# Changing a nanobody against YybR

The target was the putative HTH-type transcriptional regulator YybR, or possibly one domain of it.

Target sequence: MKPNTDIICVKSLKKIMEIFGGKWSFLIMGELHDGAKRFNEMNRNLGISTKALSDALKSLEANGIITRTVYPTSPVTVEYSLTEKGRDFEQVFIEMRNWGMKWLKNDI

Starting nanobody, numbered sequentially rather than by an antibody scheme: QVQLQESGGGLVQAGGSLRLSCAASERTLSRYIMGWFRQGPGKEREFAAAISPLGFFIYYADSVKGRFTISRDNDKNTVYLQMNSLKPDDTAVYYCAAEDPLRSGSVRSPSSVQYWGQGTQVTVSS

Backbone model:
């Protein structure tokens, strides 16, 4: 095993934690998986503070996980949706679910 | 271009079960949100179920929740709809649907569907 491979794995995990380390990131991605949503719709569905949702959306947008689209309606409509990068995370959700079903079943 | 072919429709008594299948003619369905829509007599085409490209996220219309189960087998390029506890109101043409998740506004909307199957008739008698 090469030491450089271990260093690359740690750097990758560190970057992943910078993107997804927030409390709400995965829940927001789950909320957006069935289609684009507006802020208030996500806020109602997730039941979190407006500040927490706003901060998490800004972080996910800055990291290219979601995109914000502005429509010229009256009043202006703003929607959030998953990018290709964001949707590619589905394989990771599957592995997380498998691990959780194995190890956390009694905690649910 | 994706061509979708449904099978498994037919006549069944109320309380019975049917399993619909949808096979694709090309490439892998794993790029698409796959779904089932249905159109009853004199009604518009309505959402029944959808499943994300890898099967993690699953959506049902309230009218079928608990009775229908959508699944997919990406190795066989096939999507299934297991329909249990069938009611006369479930009588409809059932359409397989493929939707590009990057273009879609909502998985529940027929207007978001990119490719439709030809449909298969399900008739539930009392």

All structures and binding effects here are computed predictions that experiments would have to confirm.

## Round 1: Pro53Leu

Pro53Leu, in the nanobody's CDR2, ranked worse than the starting design. Proline had only grazed the target's Glu90, and the leucine variant could not be placed reliably. So faint a contact offered little explanation.

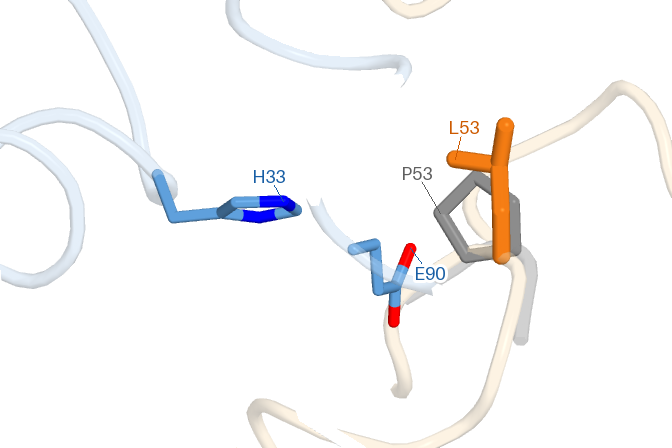
Pro53Leu overlaid on the earlier pose near target His33 and Glu90, with the old side chain gray, the new one orange and target residues blue. Each close-up shows one of several predicted models, with close polar atoms joined by dashes; the text follows the consensus of the predictions, so the two can differ.

## Round 2: Ser109Tyr

The calculation disfavored Ser109Tyr, in CDR3. Serine had made no lasting contact with the target, and the variant's position was uncertain, leaving the cause unclear. The starting design was kept.

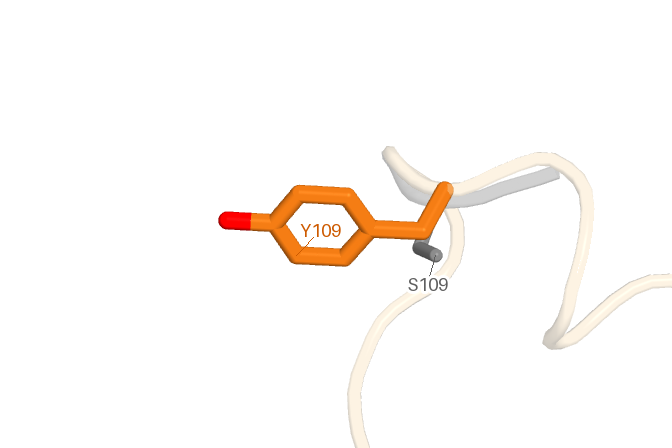
Ser109Tyr overlaid on the earlier pose, with no target residue near enough to draw.

## Round 3: Glu99His, Leu102Asp and Val107Ile

The CDR3 changes Glu99His, Leu102Asp and Val107Ile were together expected to enhance affinity greatly, giving a new best design so far.

Leu102 had rested against the target's Glu84, whereas Asp102 formed a salt bridge with its Arg87. His99 brushed the target's Asp34 and Gly35, where glutamate had made no steady contact, and Ile107 kept valine's backbone hydrogen bond with Asp34. The nanobody's Ile33 and Ser52 gained packing against target His33, while its Pro101 lost a backbone bond to Arg87. Pairing a charge with Arg87 and removing an acid near Asp34 may both have contributed, but neither was tested alone.

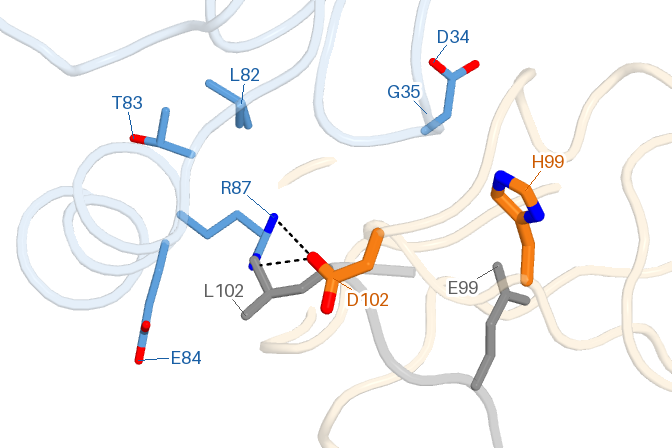
Leu102Asp and Glu99His, with target Asp34, Gly35, Glu84 and Arg87.

## Round 4: Ser52Tyr and Asp102Glu

Ser52Tyr in CDR2, paired with Asp102Glu, ranked far worse than the best design so far. No dependable pose emerged. Ser52 had fitted against the target's His33 and hydrogen-bonded to its Glu90, perhaps leaving no room for a ring. Glutamate preserved the charge at 102, but its extra length may have suited Arg87 less well.

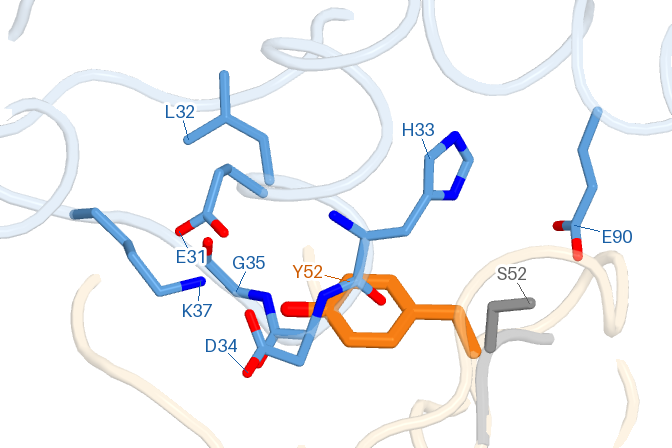
Ser52Tyr overlaid on the earlier pose, with target His33, Asp34 and Glu90.

## Round 5: His99Lys and Ser109Tyr

His99Lys with Ser109Tyr was favored by the calculation, and both changes were carried forward.

Unlike serine, Tyr109 reached the target's helical Glu41, lying against it and forming a hydrogen bond. Lys99 only skimmed target Gly35, though a positive charge could suit the neighboring Asp34. The nanobody's Ser106 gained hydrogen bonds to Asp34, while its Ile33 lost contact with target His33. Since Ser109Tyr had been disfavored in round 2, its value apparently depended on the other CDR3 residues.

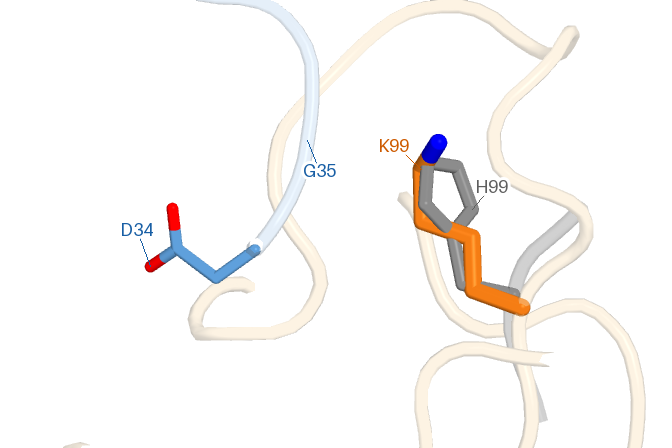
His99Lys beside target Asp34 and Gly35.

## Round 6: Phe57Tyr

Phe57Tyr, in CDR2, was predicted to destabilize the complex strongly. Phenylalanine had nestled among the target's helical Gly30, His33 and Phe93. Tyrosine kept these contacts and added Met29, but its hydroxyl found no hydrogen-bond partner on the target, suggesting a cost for burying a polar group. The nanobody's Arg31 also came close to the like-charged target Arg87, and its Ser106 lost a bond to the Asp34 backbone.

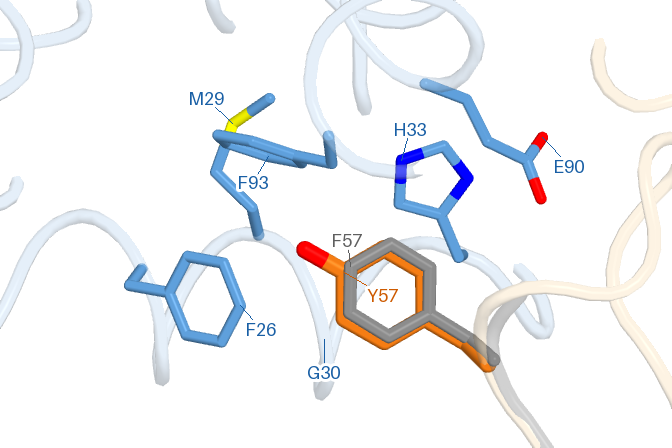
Phe57Tyr among target Met29, Gly30, His33 and Phe93.

## Round 7: Ile33Ala and Leu54Tyr

Combining Ile33Ala in CDR1 with Leu54Tyr in CDR2 was expected to hurt. Ala33 still touched the target's Asp34. Tyr54 retained leucine's backbone bond to target Glu90 and its packing against Glu90 and Gln91, but lost the hydrophobic Ile94. The nanobody's Tyr59 also let go of Asp34. New contacts from its Phe56 and Phe57 to target Phe26 apparently did not compensate.

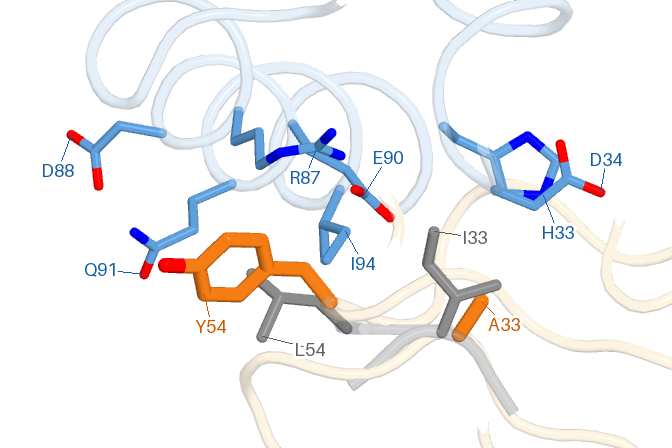
Leu54Tyr and Ile33Ala, with target Asp34, Glu90, Gln91 and Ile94.

## Round 8: Leu54Ile

Leu54Ile ranked worse. Isoleucine made the same contacts with the target's Glu90, Gln91 and Ile94, so these did not explain the result. Branching nearer the backbone may have fitted this helix surface less comfortably.

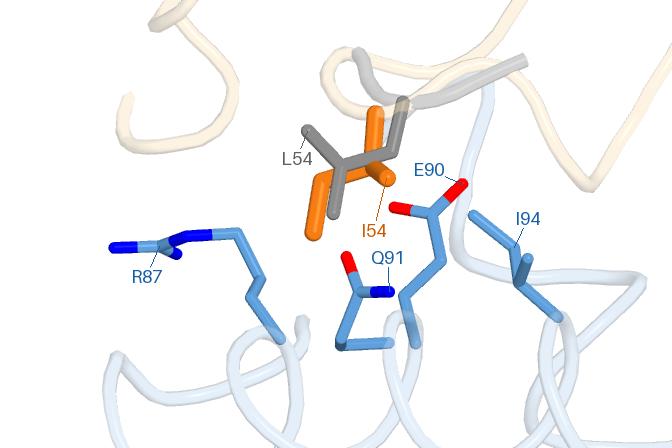
Leu54Ile against target Glu90, Gln91 and Ile94.

## Round 9: Leu54Glu and Phe57Leu

Leu54Glu and Phe57Leu together were expected to reduce affinity sharply. The variant's binding mode was unresolved. In the earlier arrangement, Glu54 would have put a negative charge beside the target's Glu90 and nonpolar Ile94, while Leu57 would have lacked the flat ring that met His33 and Phe93. Either could have been costly.

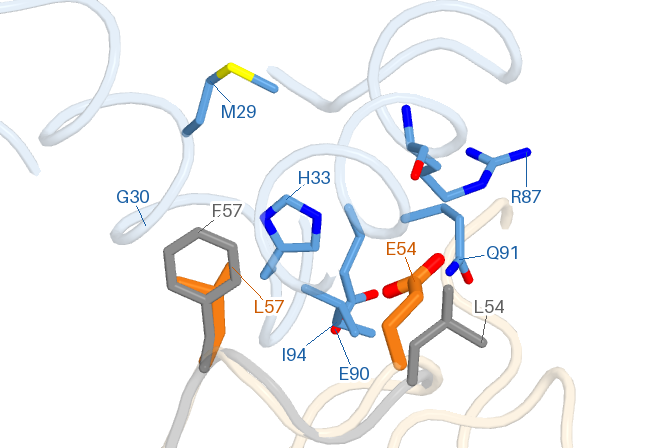
Phe57Leu and Leu54Glu overlaid on the earlier pose, with target Gly30, His33, Glu90 and Ile94.

## Round 10: Leu54Val, Ser104Asn and Tyr109Phe

The calculation strongly disfavored Leu54Val combined with the CDR3 changes Ser104Asn and Tyr109Phe. Valine shortened the side chain facing target Ile94, asparagine replaced the serine bonded to Glu79 on a target strand, and phenylalanine lacked a hydroxyl for Glu41. Without a trustworthy pose, these possible costs could not be separated.

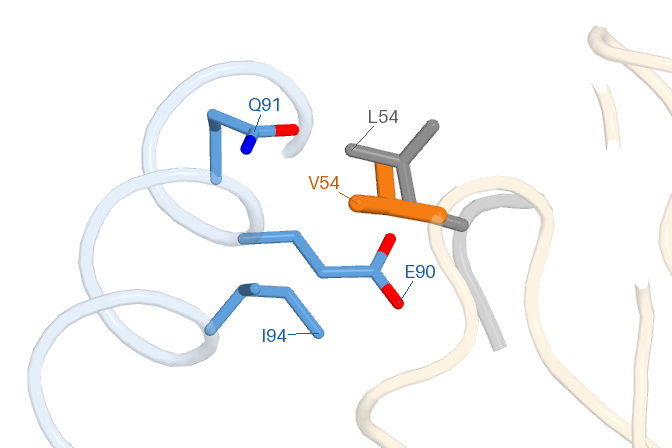
Leu54Val near target Glu90, Gln91 and Ile94.

## Round 11: Phe57His

Phe57His ranked far worse. The variant could not be positioned with confidence. Histidine is aromatic but smaller and more polar than phenylalanine, and, as with tyrosine, polarity may have been unwelcome between the target's Gly30, His33 and Phe93.

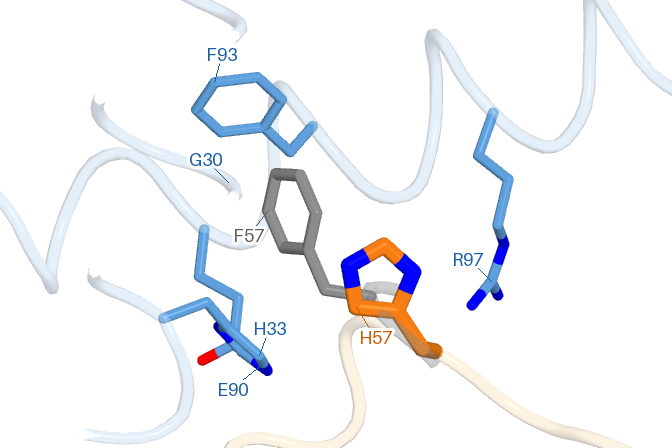
Phe57His near target Gly30, His33 and Phe93.

## Round 12: Gly105Ser

Gly105Ser, in CDR3, was expected to hurt considerably. Glycine's backbone had hydrogen-bonded to the target's Ala36 backbone and to Glu79. Serine lost both bonds and merely brushed the target loop from Asp34 to Ala36. The nanobody's Ser104 took over the Ala36 bond but released Glu79. This rearrangement suggested that the close fit needed glycine's small size or backbone freedom.

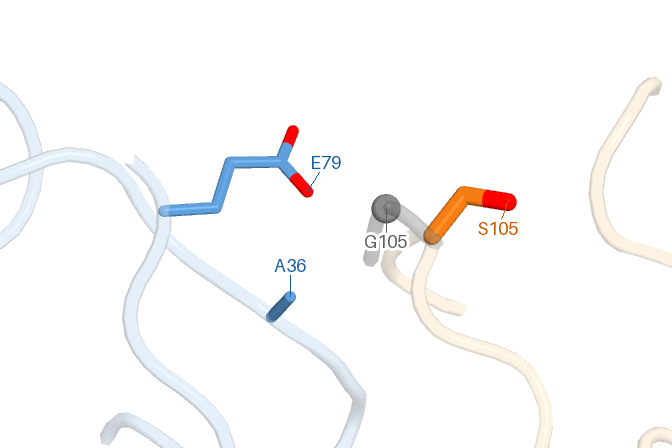
Gly105Ser beside target Ala36 and Glu79.

## Round 13: Leu54Tyr, Gly105His and Ile107Leu

A large destabilization was predicted for Leu54Tyr, Gly105His and Ile107Leu together. The pose was unreliable. Histidine added bulk where even serine had been disfavored, Tyr54 had previously missed target Ile94, and Leu107 reshaped a side chain lying against target Asp34. Their individual shares remained unknown.

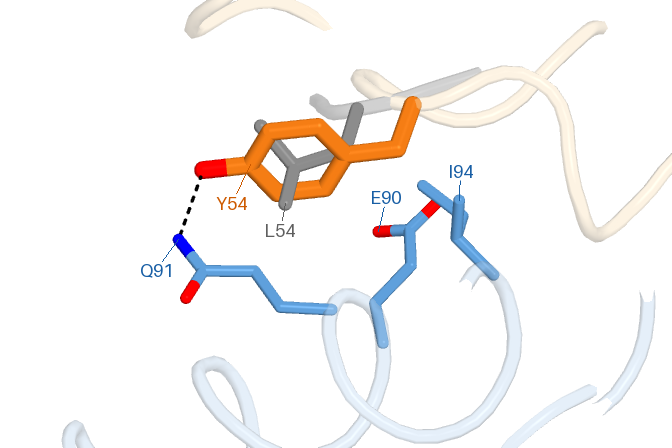
Leu54Tyr near target Glu90, Gln91 and Ile94.

## Round 14: Ile33Ser and Asp102Arg

Ile33Ser with Asp102Arg ranked far worse. Ser33 only grazed the target's Asp34, which isoleucine had pressed against. Arg102 traded the salt bridge with target Arg87 for one with Glu84, yet still lay against Arg87, where repulsion may have offset the new pairing. The nanobody's Gly105 also lost its backbone bond with target Ala36.

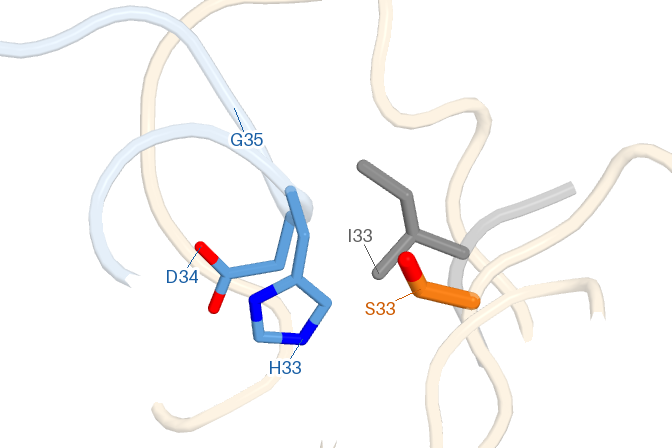
Ile33Ser beside target His33, Asp34 and Gly35.

## Round 15: Tyr59Asn and Tyr109Arg

Tyr59Asn in CDR2, together with Tyr109Arg, was heavily disfavored by the calculation. Tyr59 had bonded to the backbone of target Gly30 and Asp34 while covering His33 and Asp34, whereas the shorter asparagine managed only a hydrogen bond to Asp34. Arg109 formed a salt bridge with target Glu41, but the nanobody's Arg108 lost its own with Asp34. The new charge pair apparently could not repay these losses.

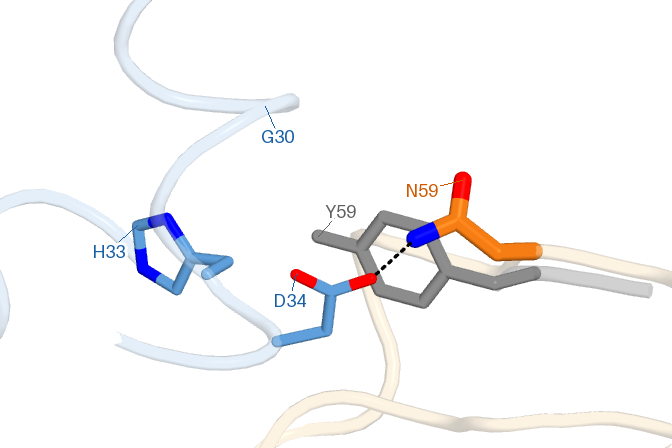
Tyr59Asn with target Gly30, His33 and Asp34.

## Round 16: Asp102Leu, Ile107Val and Tyr109Ser

Restoring starting residues through Asp102Leu, Ile107Val and Tyr109Ser was expected to reduce affinity greatly. No convincing pose was found. Leucine could not form a salt bridge with target Arg87, valine offered Asp34 less surface, and serine was probably too short for Glu41. The result supported the replaced residues as a group.

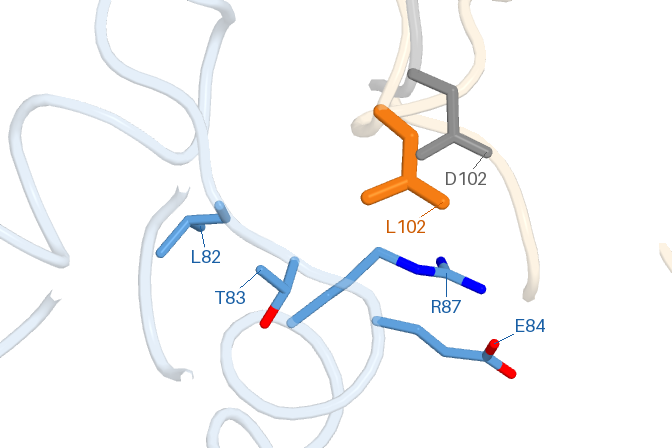
Asp102Leu near target Glu84 and Arg87.

## Round 17: Ile33Val, Gly55Asp and Phe57Trp

Ile33Val, joined by Gly55Asp and Phe57Trp in CDR2, ranked far worse. Val33 maintained contact with target Asp34. Trp57 reached target Phe26 and hydrogen-bonded to Glu90 but lost Phe93, while Asp55 only brushed Arg97. The backbone bonds from nanobody positions 54, 55 and 56 to Glu90 all disappeared. An acid near Glu90, an oversized ring, or both may have displaced the loop.

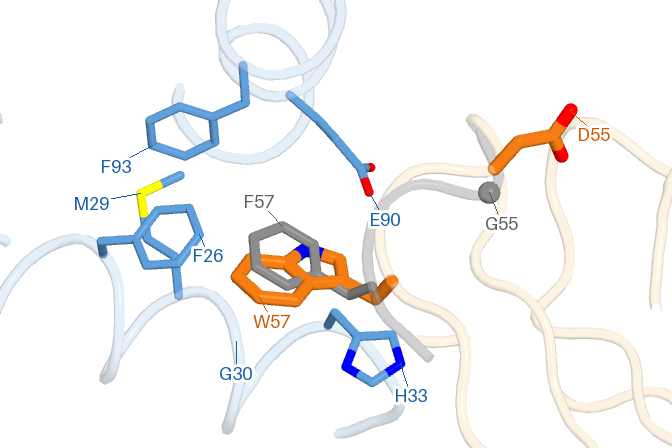
Phe57Trp and Gly55Asp, with target Phe26, His33, Glu90 and Phe93.

## Round 18: Ser52Pro, Ser104Asn and Tyr109Val

The combination of Ser52Pro, Ser104Asn and Tyr109Val was predicted to destabilize the complex markedly. Its placement was uncertain. Each change removed a hydroxyl from a residue that had bonded to a target glutamate: Glu90, Glu79 and Glu41, respectively. Asparagine can still donate hydrogen bonds, though with different geometry, while the proline and valine side chains cannot.

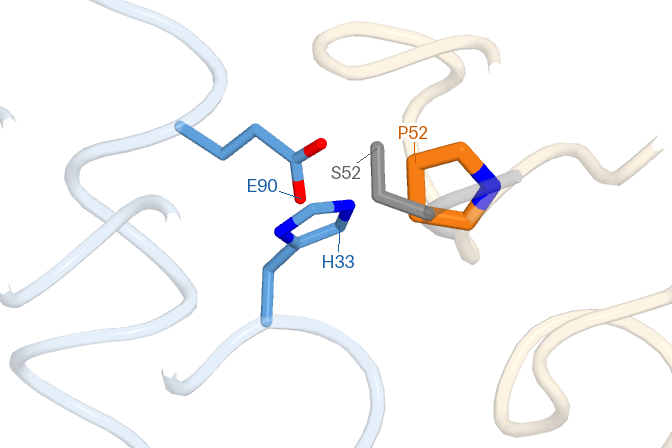
Ser52Pro near target His33 and Glu90.

## Round 19: Pro53Leu

Pro53Leu was expected to help in this background, and it became the best design so far. Proline had lightly touched the target's His33 and Glu90, while leucine lightly touched Arg87 and Glu90. These contacts did not explain the gain. The same change had ranked worse in round 1, so its effect appeared to depend on the intervening CDR3 changes.

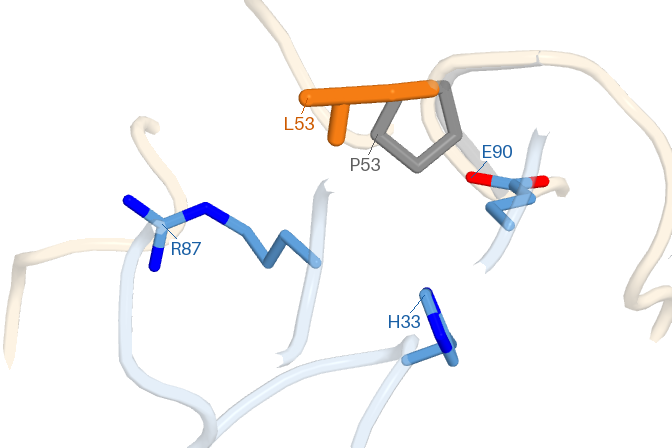
Pro53Leu with target His33, Arg87 and Glu90.

## The resulting design and the target's preferences

The best design overall carried Pro53Leu, Glu99Lys, Leu102Asp, Val107Ile and Ser109Tyr. It ranked far better than the start, with a confidently predicted interface.

Final sequence: QVQLQESGGGLVQAGGSLRLSCAASERTLSRYIMGWFRQGPGKEREFAAAISLLGFFIYYADSVKGRFTISRDNDKNTVYLQMNSLKPDDTAVYYCAAKDPDRSGSIRYPSSVQYWGQGTQVTVSS

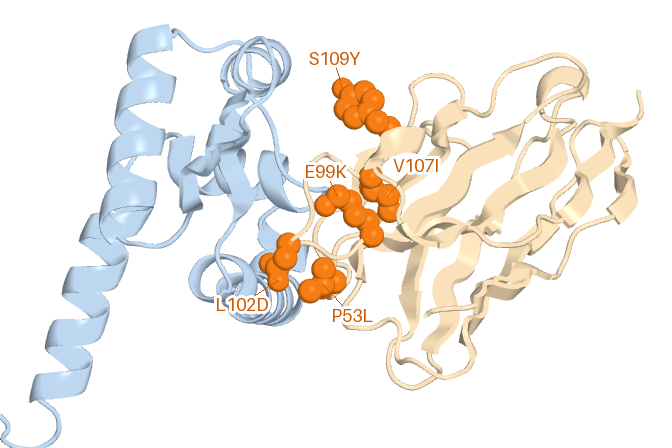
The final complex, with the target pale blue, the nanobody pale orange and side chains that differ from the start as orange spheres.

Against the target's helices, the predictions favored a CDR2 that surrounded Glu90 with hydrogen bonds from the small Ser52 and the backbone of Leu54, Gly55 and Phe56. Nonpolar side chains completed the fit: Leu54 against Ile94, Phe56 against Phe93 and Ile94, and Phe57 among Gly30, His33 and Phe93. Tyr59 spanned the target's Gly30, His33 and Asp34.

In CDR3, they favored a short acid at 102 for target Arg87, glycine at 105 for the Ala36 backbone, and hydroxyls at 104 and 109 for Glu79 and Glu41. Target Asp34 was held by the polar Ser106, the backbone of Ile107 and the positive Arg108, with CDR1's Ile33 alongside. Much of this evidence came from combined changes, and Leu53 and Tyr109 were favored only in certain backgrounds.

The clearest things to avoid, according to the predictions, were a polar ring at 57, a side chain at 105 and even a subtle reshaping of Leu54. Combined changes also argued against acids near the target's Glu90 and a positive charge beside its Arg87.